The target is 4-aminobutyrate aminotransferase from Gammaproteobacteria, and the sequence used may represent a single domain.

Target sequence: MKDGLLAIAEKHPEIGDVRGLGAMIAIELFEDGDHNKPDAKLTAEIVARARDKGLILLSCGPYYNVLRILVPLTIEDAQIRQGLEIISQCFDEAKQ

The site spans several strands, adjoining loops and a short stretch of helix. The binder is an antibody Fv.

Starting design: VH: QVQLVQSGAEVKKPGSSVKVSCKASGYTFTNYVISWVRQAPGQGLEWIGGIPPKHDVVNYNAKFQGRVTITVDKSTTTAYMELSSLRSEDTAVYFCARVVYPYKDDQMDVWGQGTTVTVSS VL: DIQMTQSPSSLSASVGDRVTITCKASQSVFDYLAWYQQKPGKAPKFLIYAASRRISGVPDRFSGSGSGTDFTLTISSLQPEDFATYFCQQEFETPSTFGQGTKLEIK

Binder residues are marked HC (heavy chain) or LC (light chain), and unmarked residues belong to the target. Numbering is sequential along each chain and follows no antibody scheme. All structures and outcomes are computed, with no experimental confirmation.

## Variant 1

HC P52→F replaces a CDR-H2 proline that rests against target Y64. According to the structural model, it increases binding over the starting design, and the variant becomes the current lead. The phenylalanine retains Y64 and also reaches P38, A40 and Y63, while HC V57 gains contact with Y64. The larger ring probably fills space that proline leaves open.

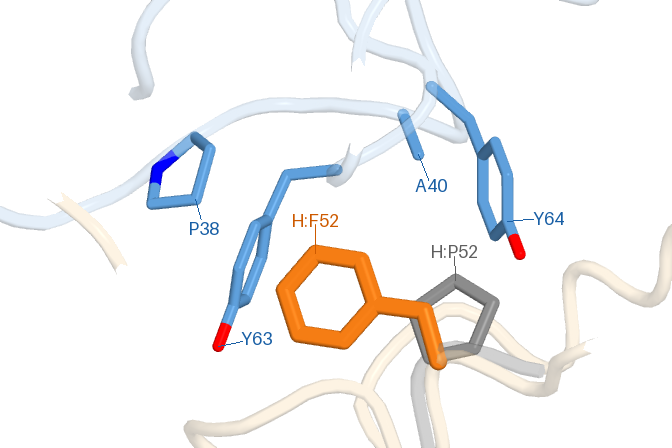
HC P52→F is shown with the old side chain in gray, the new one in orange, and target P38, A40, Y63 and Y64 in blue. Throughout, dashed lines are the polar contacts of just the one model drawn; some don't hold up in repeat predictions, and the text doesn't count them.

## Variant 2

The replacements are HC N31→H + HC G50→D + HC V57→E + LC D31→S. Beforehand, HC N31 grazes Y63, HC G50 grazes Y64, HC V57 lies against A40 and Y64, and LC D31 forms a salt bridge with R19. The variant is predicted to perform far worse than the current lead and is dropped. It cannot be placed reliably on the target, so its contacts are unknown. New carboxylates near Y64 are one possible cause.

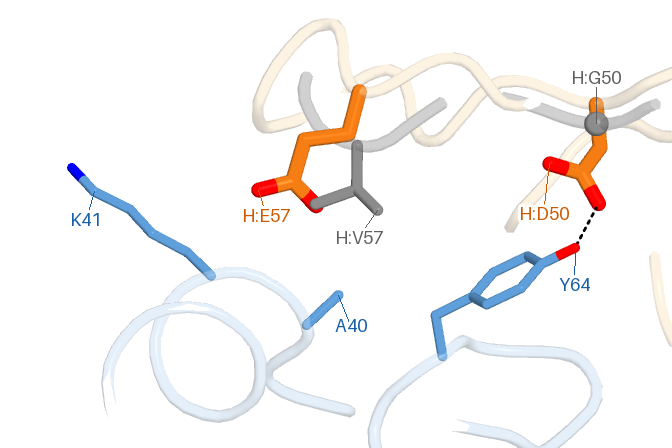
HC V57→E and HC G50→D are shown with target A40, K41 and Y64.

## Variant 3

LC E91→Y changes a CDR-L3 glutamate that sits against P62. Its predicted effect is to weaken binding, so glutamate stays. Tyrosine still meets P62. Elsewhere, a hydrogen bond to R19 passes from LC Y32 to HC Y103, and HC Y101 gains packing with H35. The bulkier residue may disturb neighboring loops, though the contacts give no clear explanation.

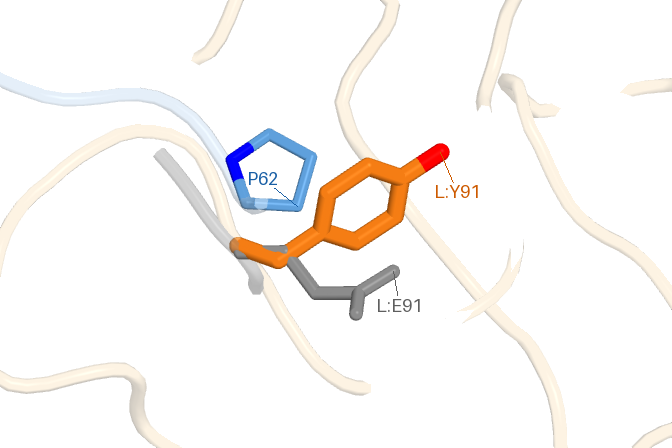
LC E91→Y is shown with target P62.

## Variant 4

This variant combines HC Y32→F + HC I51→L + LC Y32→G + LC F92→V. The original HC residues only brush Y63 and Y64, respectively. LC Y32 hydrogen-bonds to R19 and E28 and contacts P62, while LC F92 covers M24, C60 and R68 and pairs backbones with G61. Next to the current lead, the variant is expected to bind worse and is not kept.

LC G32 has no stable contact, and LC V92 retains only the backbone bond. The LC D31 salt bridge and some LC F30 packing also disappear. Removing the LC rings is the likeliest cause, although no replacement is isolated.

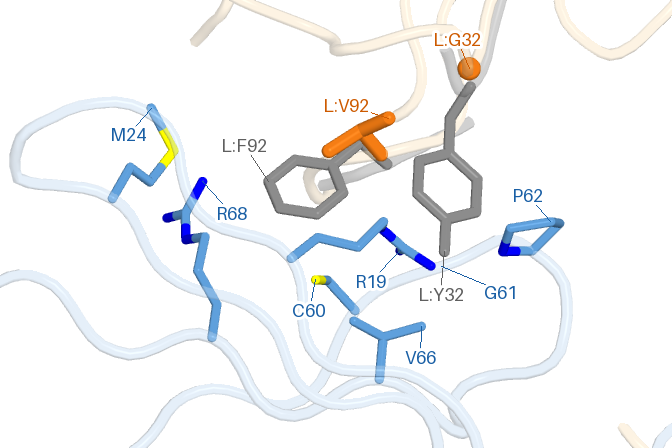
LC F92→V and LC Y32→G are shown with target R19, M24, C60, G61, P62, V66 and R68.

## Variant 5

HC M108→E alters a CDR-H3 residue with no persistent target contact. According to the structural model, it increases binding, and it joins the current lead. The glutamate makes no lasting contact either. HC P102 now meets P62 and Y63, while HC Y103 loses its E28 hydrogen bond and H35 contact, and LC Y32 loses its bond to R19. The benefit is presumably indirect, perhaps through a shift in CDR-H3.

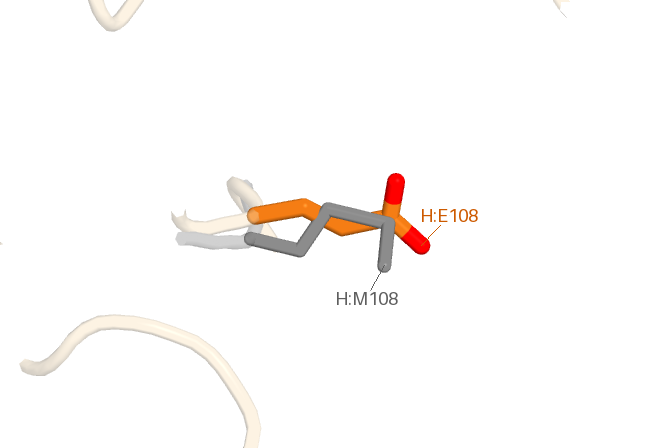
HC M108→E is shown with no target residue near enough to draw.

## Variant 6

The replacements are HC V33→F + HC V99→W + HC V100→Y + LC Y32→M. HC V33 and HC V99 hold Y63 through packing and backbone hydrogen bonds, and HC V100 skims it. HC V33 also meets Y64, while LC Y32 engages E28 and P62. Against the target, the variant is predicted to perform far worse than the current lead and is discarded. No reliable binding arrangement emerges. Crowding by large rings around Y63 is plausible but cannot be separated from the loss of LC Y32.

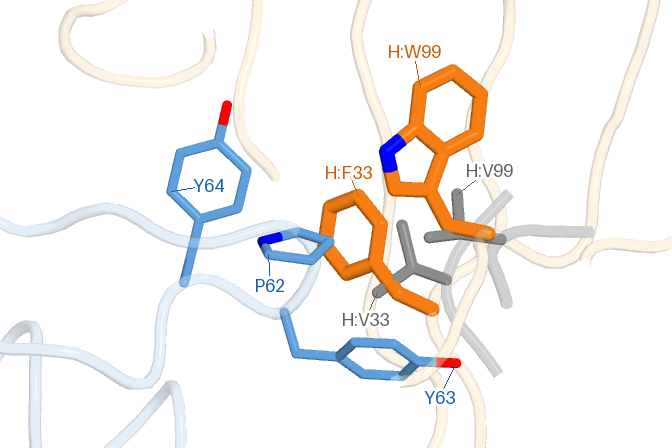
HC V33→F and HC V99→W are shown with target P62, Y63 and Y64.

## Variant 7

This variant carries HC N59→D + HC V100→P + LC Q27→N + LC S28→F. HC N59 contacts Y64 and LC S28 contacts L21, while HC V100 and LC Q27 lie at the fringes of Y63 and R68, respectively. The predicted effect is to strengthen binding, and all four replacements enter the current lead.

The HC positions keep their contacts. LC F28 settles against M24, which LC N27 also grazes, and HC H55 loses a contact with D39. Aromatic packing against methionine or a stiffer CDR-H3 could contribute, but the gain belongs to the set.

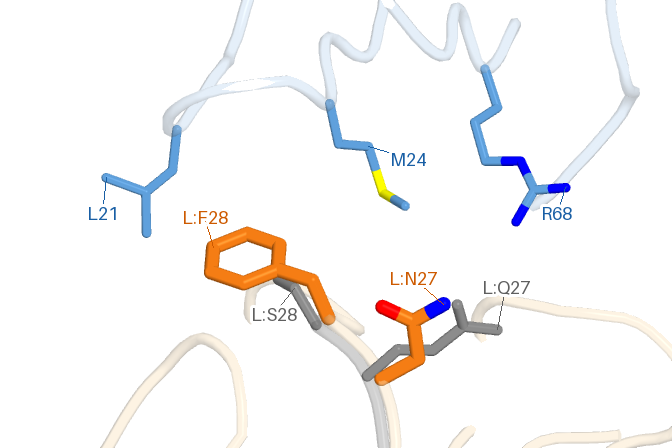
LC S28→F and LC Q27→N are shown with target L21, M24 and R68.

## Variant 8

The replacements are HC F52→D + HC Y103→G + LC F28→S + LC E91→L. HC F52 spans P38, A40, Y63 and Y64, and HC Y103 lies against target E28 and F30 while hydrogen-bonding to N65. LC F28 meets M24, and LC E91 meets P62. Next to the current lead, the variant is expected to bind worse and is set aside.

HC D52 keeps only Y64, HC G103 disengages, and HC H55 loses its bond to P38. LC S28 returns to L21, and LC L91 stays on P62. Lost aromatic surface probably contributes, in unknown shares.

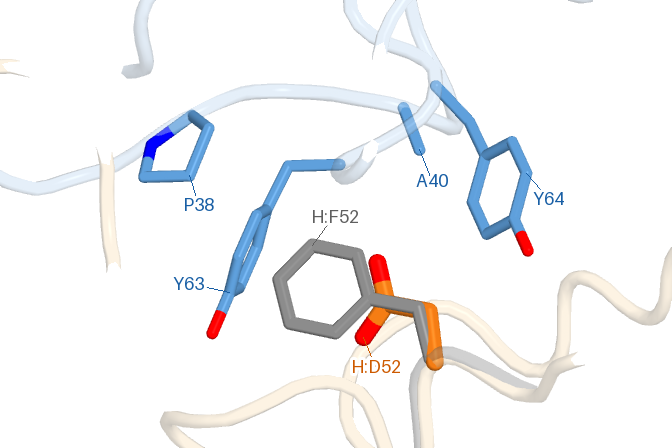
HC F52→D is shown with target P38, A40, Y63 and Y64.

## Variant 9

HC Y101→L replaces a CDR-H3 tyrosine that hydrogen-bonds to the H35 backbone and contacts H35, N36, P38 and Y63. According to the structural model, binding is about unchanged, so the current lead stands. Leucine retains P38 and Y63. HC Y103 picks up H35 and moves its hydrogen bond from N65 to E28, which may offset the losses.

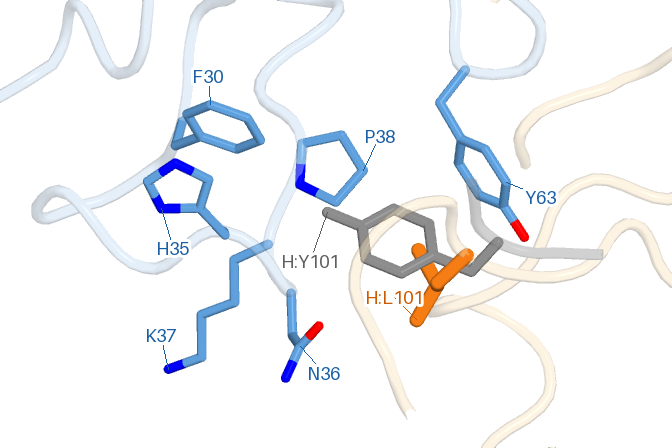
HC Y101→L is shown with target F30, H35, N36, K37, P38 and Y63.

## Variant 10

HC V33→Y enlarges the CDR-H1 residue lying against Y63 and Y64. The variant is predicted to perform worse than the current lead, and valine stays. Tyrosine preserves these contacts and the backbone hydrogen bond to Y63, but HC F52 loses Y64. The added ring may compete with HC F52 for space.

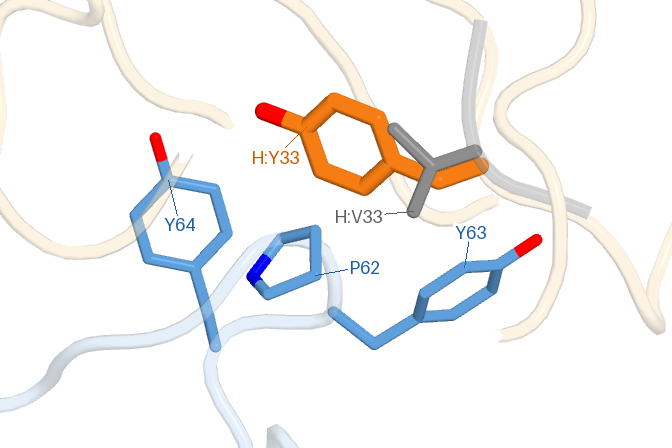
HC V33→Y is shown with target P62, Y63 and Y64.

## Variant 11

This variant combines HC F52→L + HC H55→Y + HC Y101→Q + LC D31→W. HC F52 and HC Y101 both reach P38 and Y63, among other residues. HC H55 hydrogen-bonds to E31 and the P38 backbone beside A40 and K41, and LC D31 pairs with R19. The predicted effect is to weaken binding, so none is kept.

All three HC positions lose P38, and HC L52 also loses A40. LC W31 lies against R19 and E28 without a salt bridge. Thinner coverage around P38 and the missing charge pair are both plausible causes.

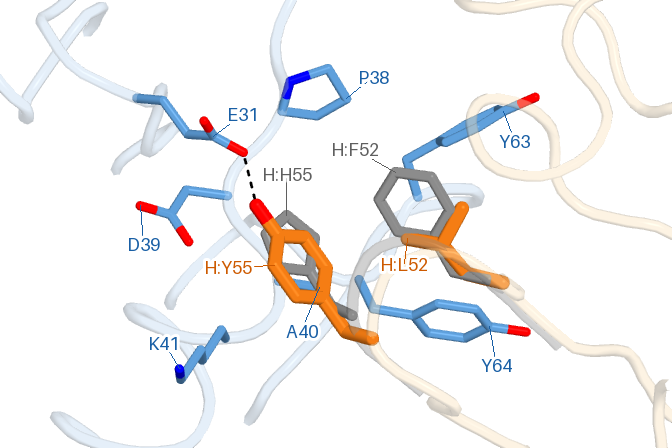
HC H55→Y and HC F52→L are shown with target E31, P38, D39, A40, K41, Y63 and Y64.

## Variant 12

The replacements are HC V99→I + HC P100→V + HC Y103→K + LC E91→H. HC V99 holds Y63, HC P100 brushes it, HC Y103 engages target E28, F30 and N65, and LC E91 meets P62. Next to the current lead, the variant is expected to bind worse and is dropped.

HC K103 trades the N65 bond for salt bridges with D17 and E28 but sits near the positive R19. The other replaced positions keep their contacts, while HC P102 loses Y63. Repulsion may offset the new charge pairs, though any of the replacements could contribute.

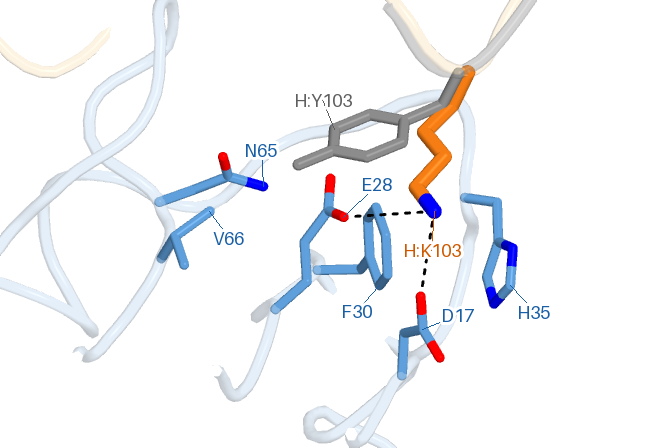
HC Y103→K is shown with target D17, E28, F30, H35, N65 and V66.

## Variant 13

HC Y101→N puts a small polar residue in place of the ring contacting H35, N36, P38 and Y63. According to the structural model, it leaves binding essentially unaffected, and tyrosine stays. Asparagine retains Y63 and hydrogen-bonds to the backbone of N36 instead of H35, while HC Y103 takes up P38. As with leucine, the neighboring tyrosine seems to compensate.

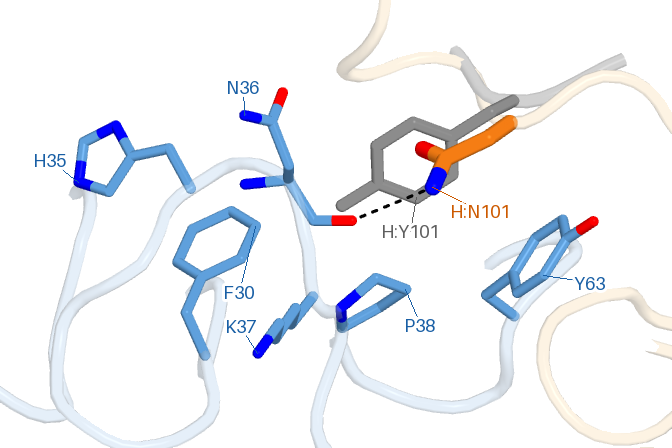
HC Y101→N is shown with target F30, H35, N36, K37, P38 and Y63.

## Variant 14

HC H55→Y changes the CDR-H2 histidine that bonds to E31 and the P38 backbone and rests on A40 and K41. The variant is predicted to perform on par with the current lead, which is retained. Tyrosine reproduces these interactions and adds D39, while HC V57 loses A40. Either polar ring appears to suit the position.

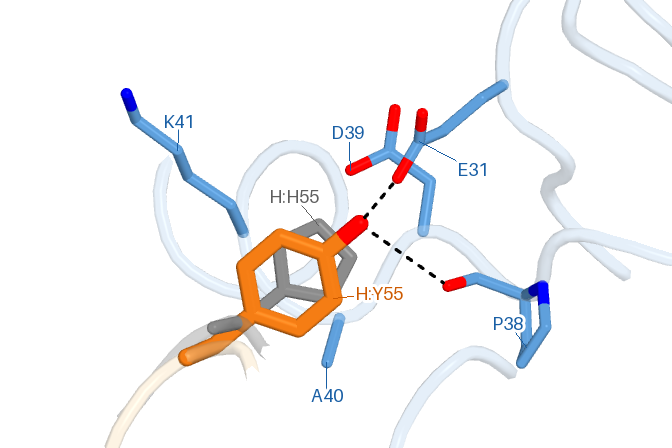
HC H55→Y is shown with target E31, P38, D39, A40 and K41.

## Variant 15

LC Y32→S shortens a CDR-L1 residue that hydrogen-bonds to E28 and lies against P62. Its predicted effect is to weaken binding, so tyrosine stays. Serine loses E28 and only skims P62. It has a hydroxyl too, but probably lacks the reach and packing surface that the ring provides.

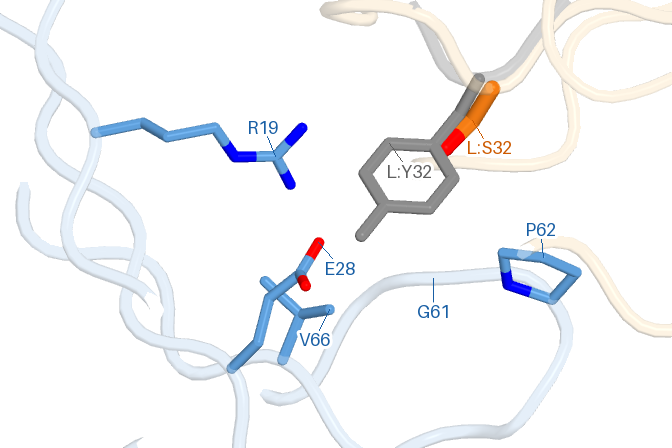
LC Y32→S is shown with target R19, E28, G61, P62 and V66.

## Variant 16

HC V57→I extends a CDR-H2 side chain that contacts A40 and Y64. Next to the current lead, the variant is expected to bind about equally well and is not adopted. Isoleucine keeps Y64 but loses A40, suggesting that the A40 contact matters little here.

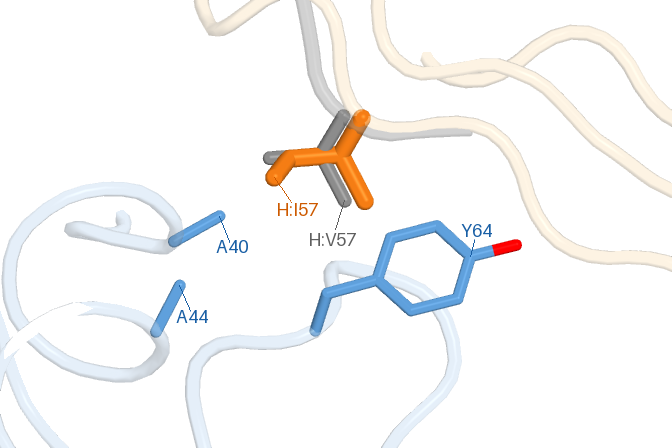
HC V57→I is shown with target A40, A44 and Y64.

## Variant 17

HC V33→F, now on its own, replaces the valine beside Y63 and Y64. According to the structural model, it decreases binding, and the current lead stands. Phenylalanine keeps the valine's contacts, and HC D59 gains a hydrogen bond to Y64. However, LC F30 loses G20 and HC F52 again loses Y64. The parallel with tyrosine points to ring bulk as the likely problem.

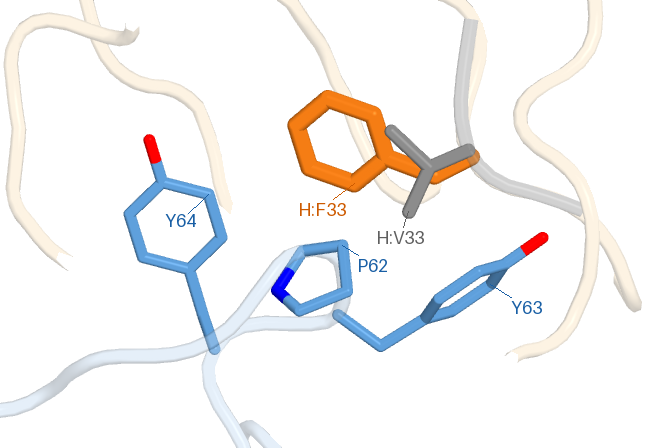
HC V33→F is shown with target P62, Y63 and Y64.

## Variant 18

The replacements are HC K54→R + HC H55→Y + LC F30→N + LC Y32→F. HC K54 grazes E31 and K37, and HC H55 bonds to E31 and P38. LC F30 covers R19, G20, M24 and A26, while LC Y32 engages E28 and P62. The variant is predicted to perform worse than the current lead and is not kept.

HC R54 remains peripheral, and HC Y55 lacks the P38 bond. LC N30 exchanges broad packing for a hydrogen bond to R19, and LC F32 contacts P62 and V66 but cannot bond to E28. Since HC H55→Y alone is roughly neutral, the LC replacements are the likelier causes.

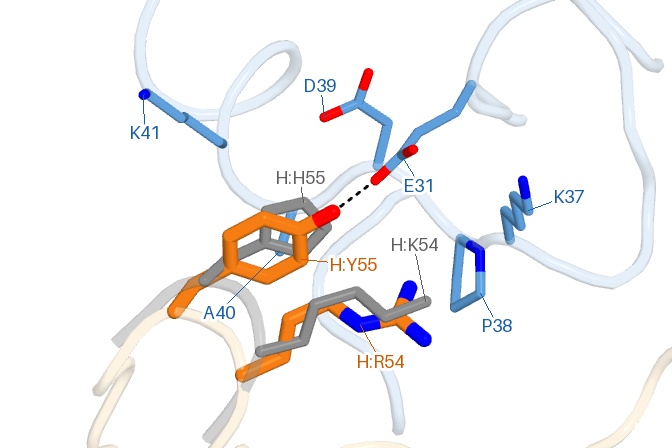
HC H55→Y and HC K54→R are shown with target E31, K37, P38, D39, A40 and K41.

## Overall result

Variant 7 is the best design of the series, carrying HC P52→F + HC N59→D + HC V100→P + HC M108→E + LC Q27→N + LC S28→F. It is predicted to bind far better than the starting design, with moderate confidence in the modelled interface.

Final design: VH: QVQLVQSGAEVKKPGSSVKVSCKASGYTFTNYVISWVRQAPGQGLEWIGGIFPKHDVVDYNAKFQGRVTITVDKSTTTAYMELSSLRSEDTAVYFCARVPYPYKDDQEDVWGQGTTVTVSS VL: DIQMTQSPSSLSASVGDRVTITCKASNFVFDYLAWYQQKPGKAPKFLIYAASRRISGVPDRFSGSGSGTDFTLTISSLQPEDFATYFCQQEFETPSTFGQGTKLEIK

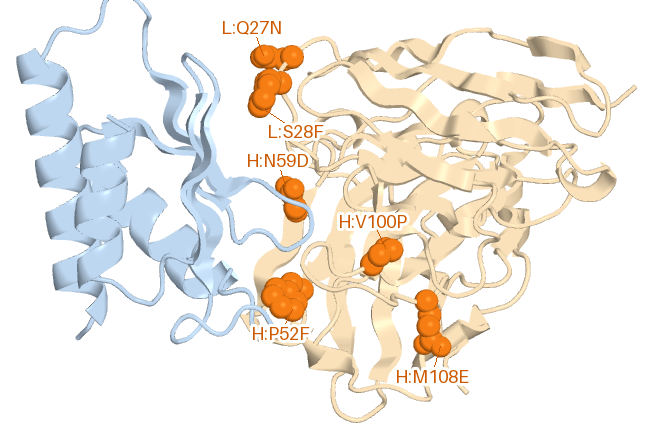
The final complex is shown with the target in pale blue, the binder in pale orange, and side chains that differ from the start as orange spheres.

## What the predictions favor

The modelled interface centers on the target loop containing P62, Y63 and Y64. The predictions favor a hydrophobic ring at HC 52, reaching from these tyrosines to P38 and A40, beside a compact valine at HC 33. HC V33 and HC V99 hold Y63 through backbone hydrogen bonds. Nearby, HC 55 accepts histidine or tyrosine, HC 57 accepts valine or isoleucine, and HC 101 tolerates leucine or asparagine in place of tyrosine.

On the light chain, the clearest preferences are tyrosine at LC 32, linking E28 and P62, and glutamate over tyrosine at LC 91. Phenylalanines at LC 28, LC 30 and LC 92 surround M24, acidic LC D31 and LC E93 pair with R19 and R68, and HC Y103 covers target E28 and F30. Support for these comes only from modelled contacts or combined replacements. Glutamate is favored over methionine at HC 108 despite making no steady contact.

The predictions argue against aromatic rings at HC 33 and a small side chain at LC 32. More tentatively, they disfavor adding several bulky residues around Y63, placing acids at HC 50, HC 52 or HC 57, and removing the rings that cover the target's strands.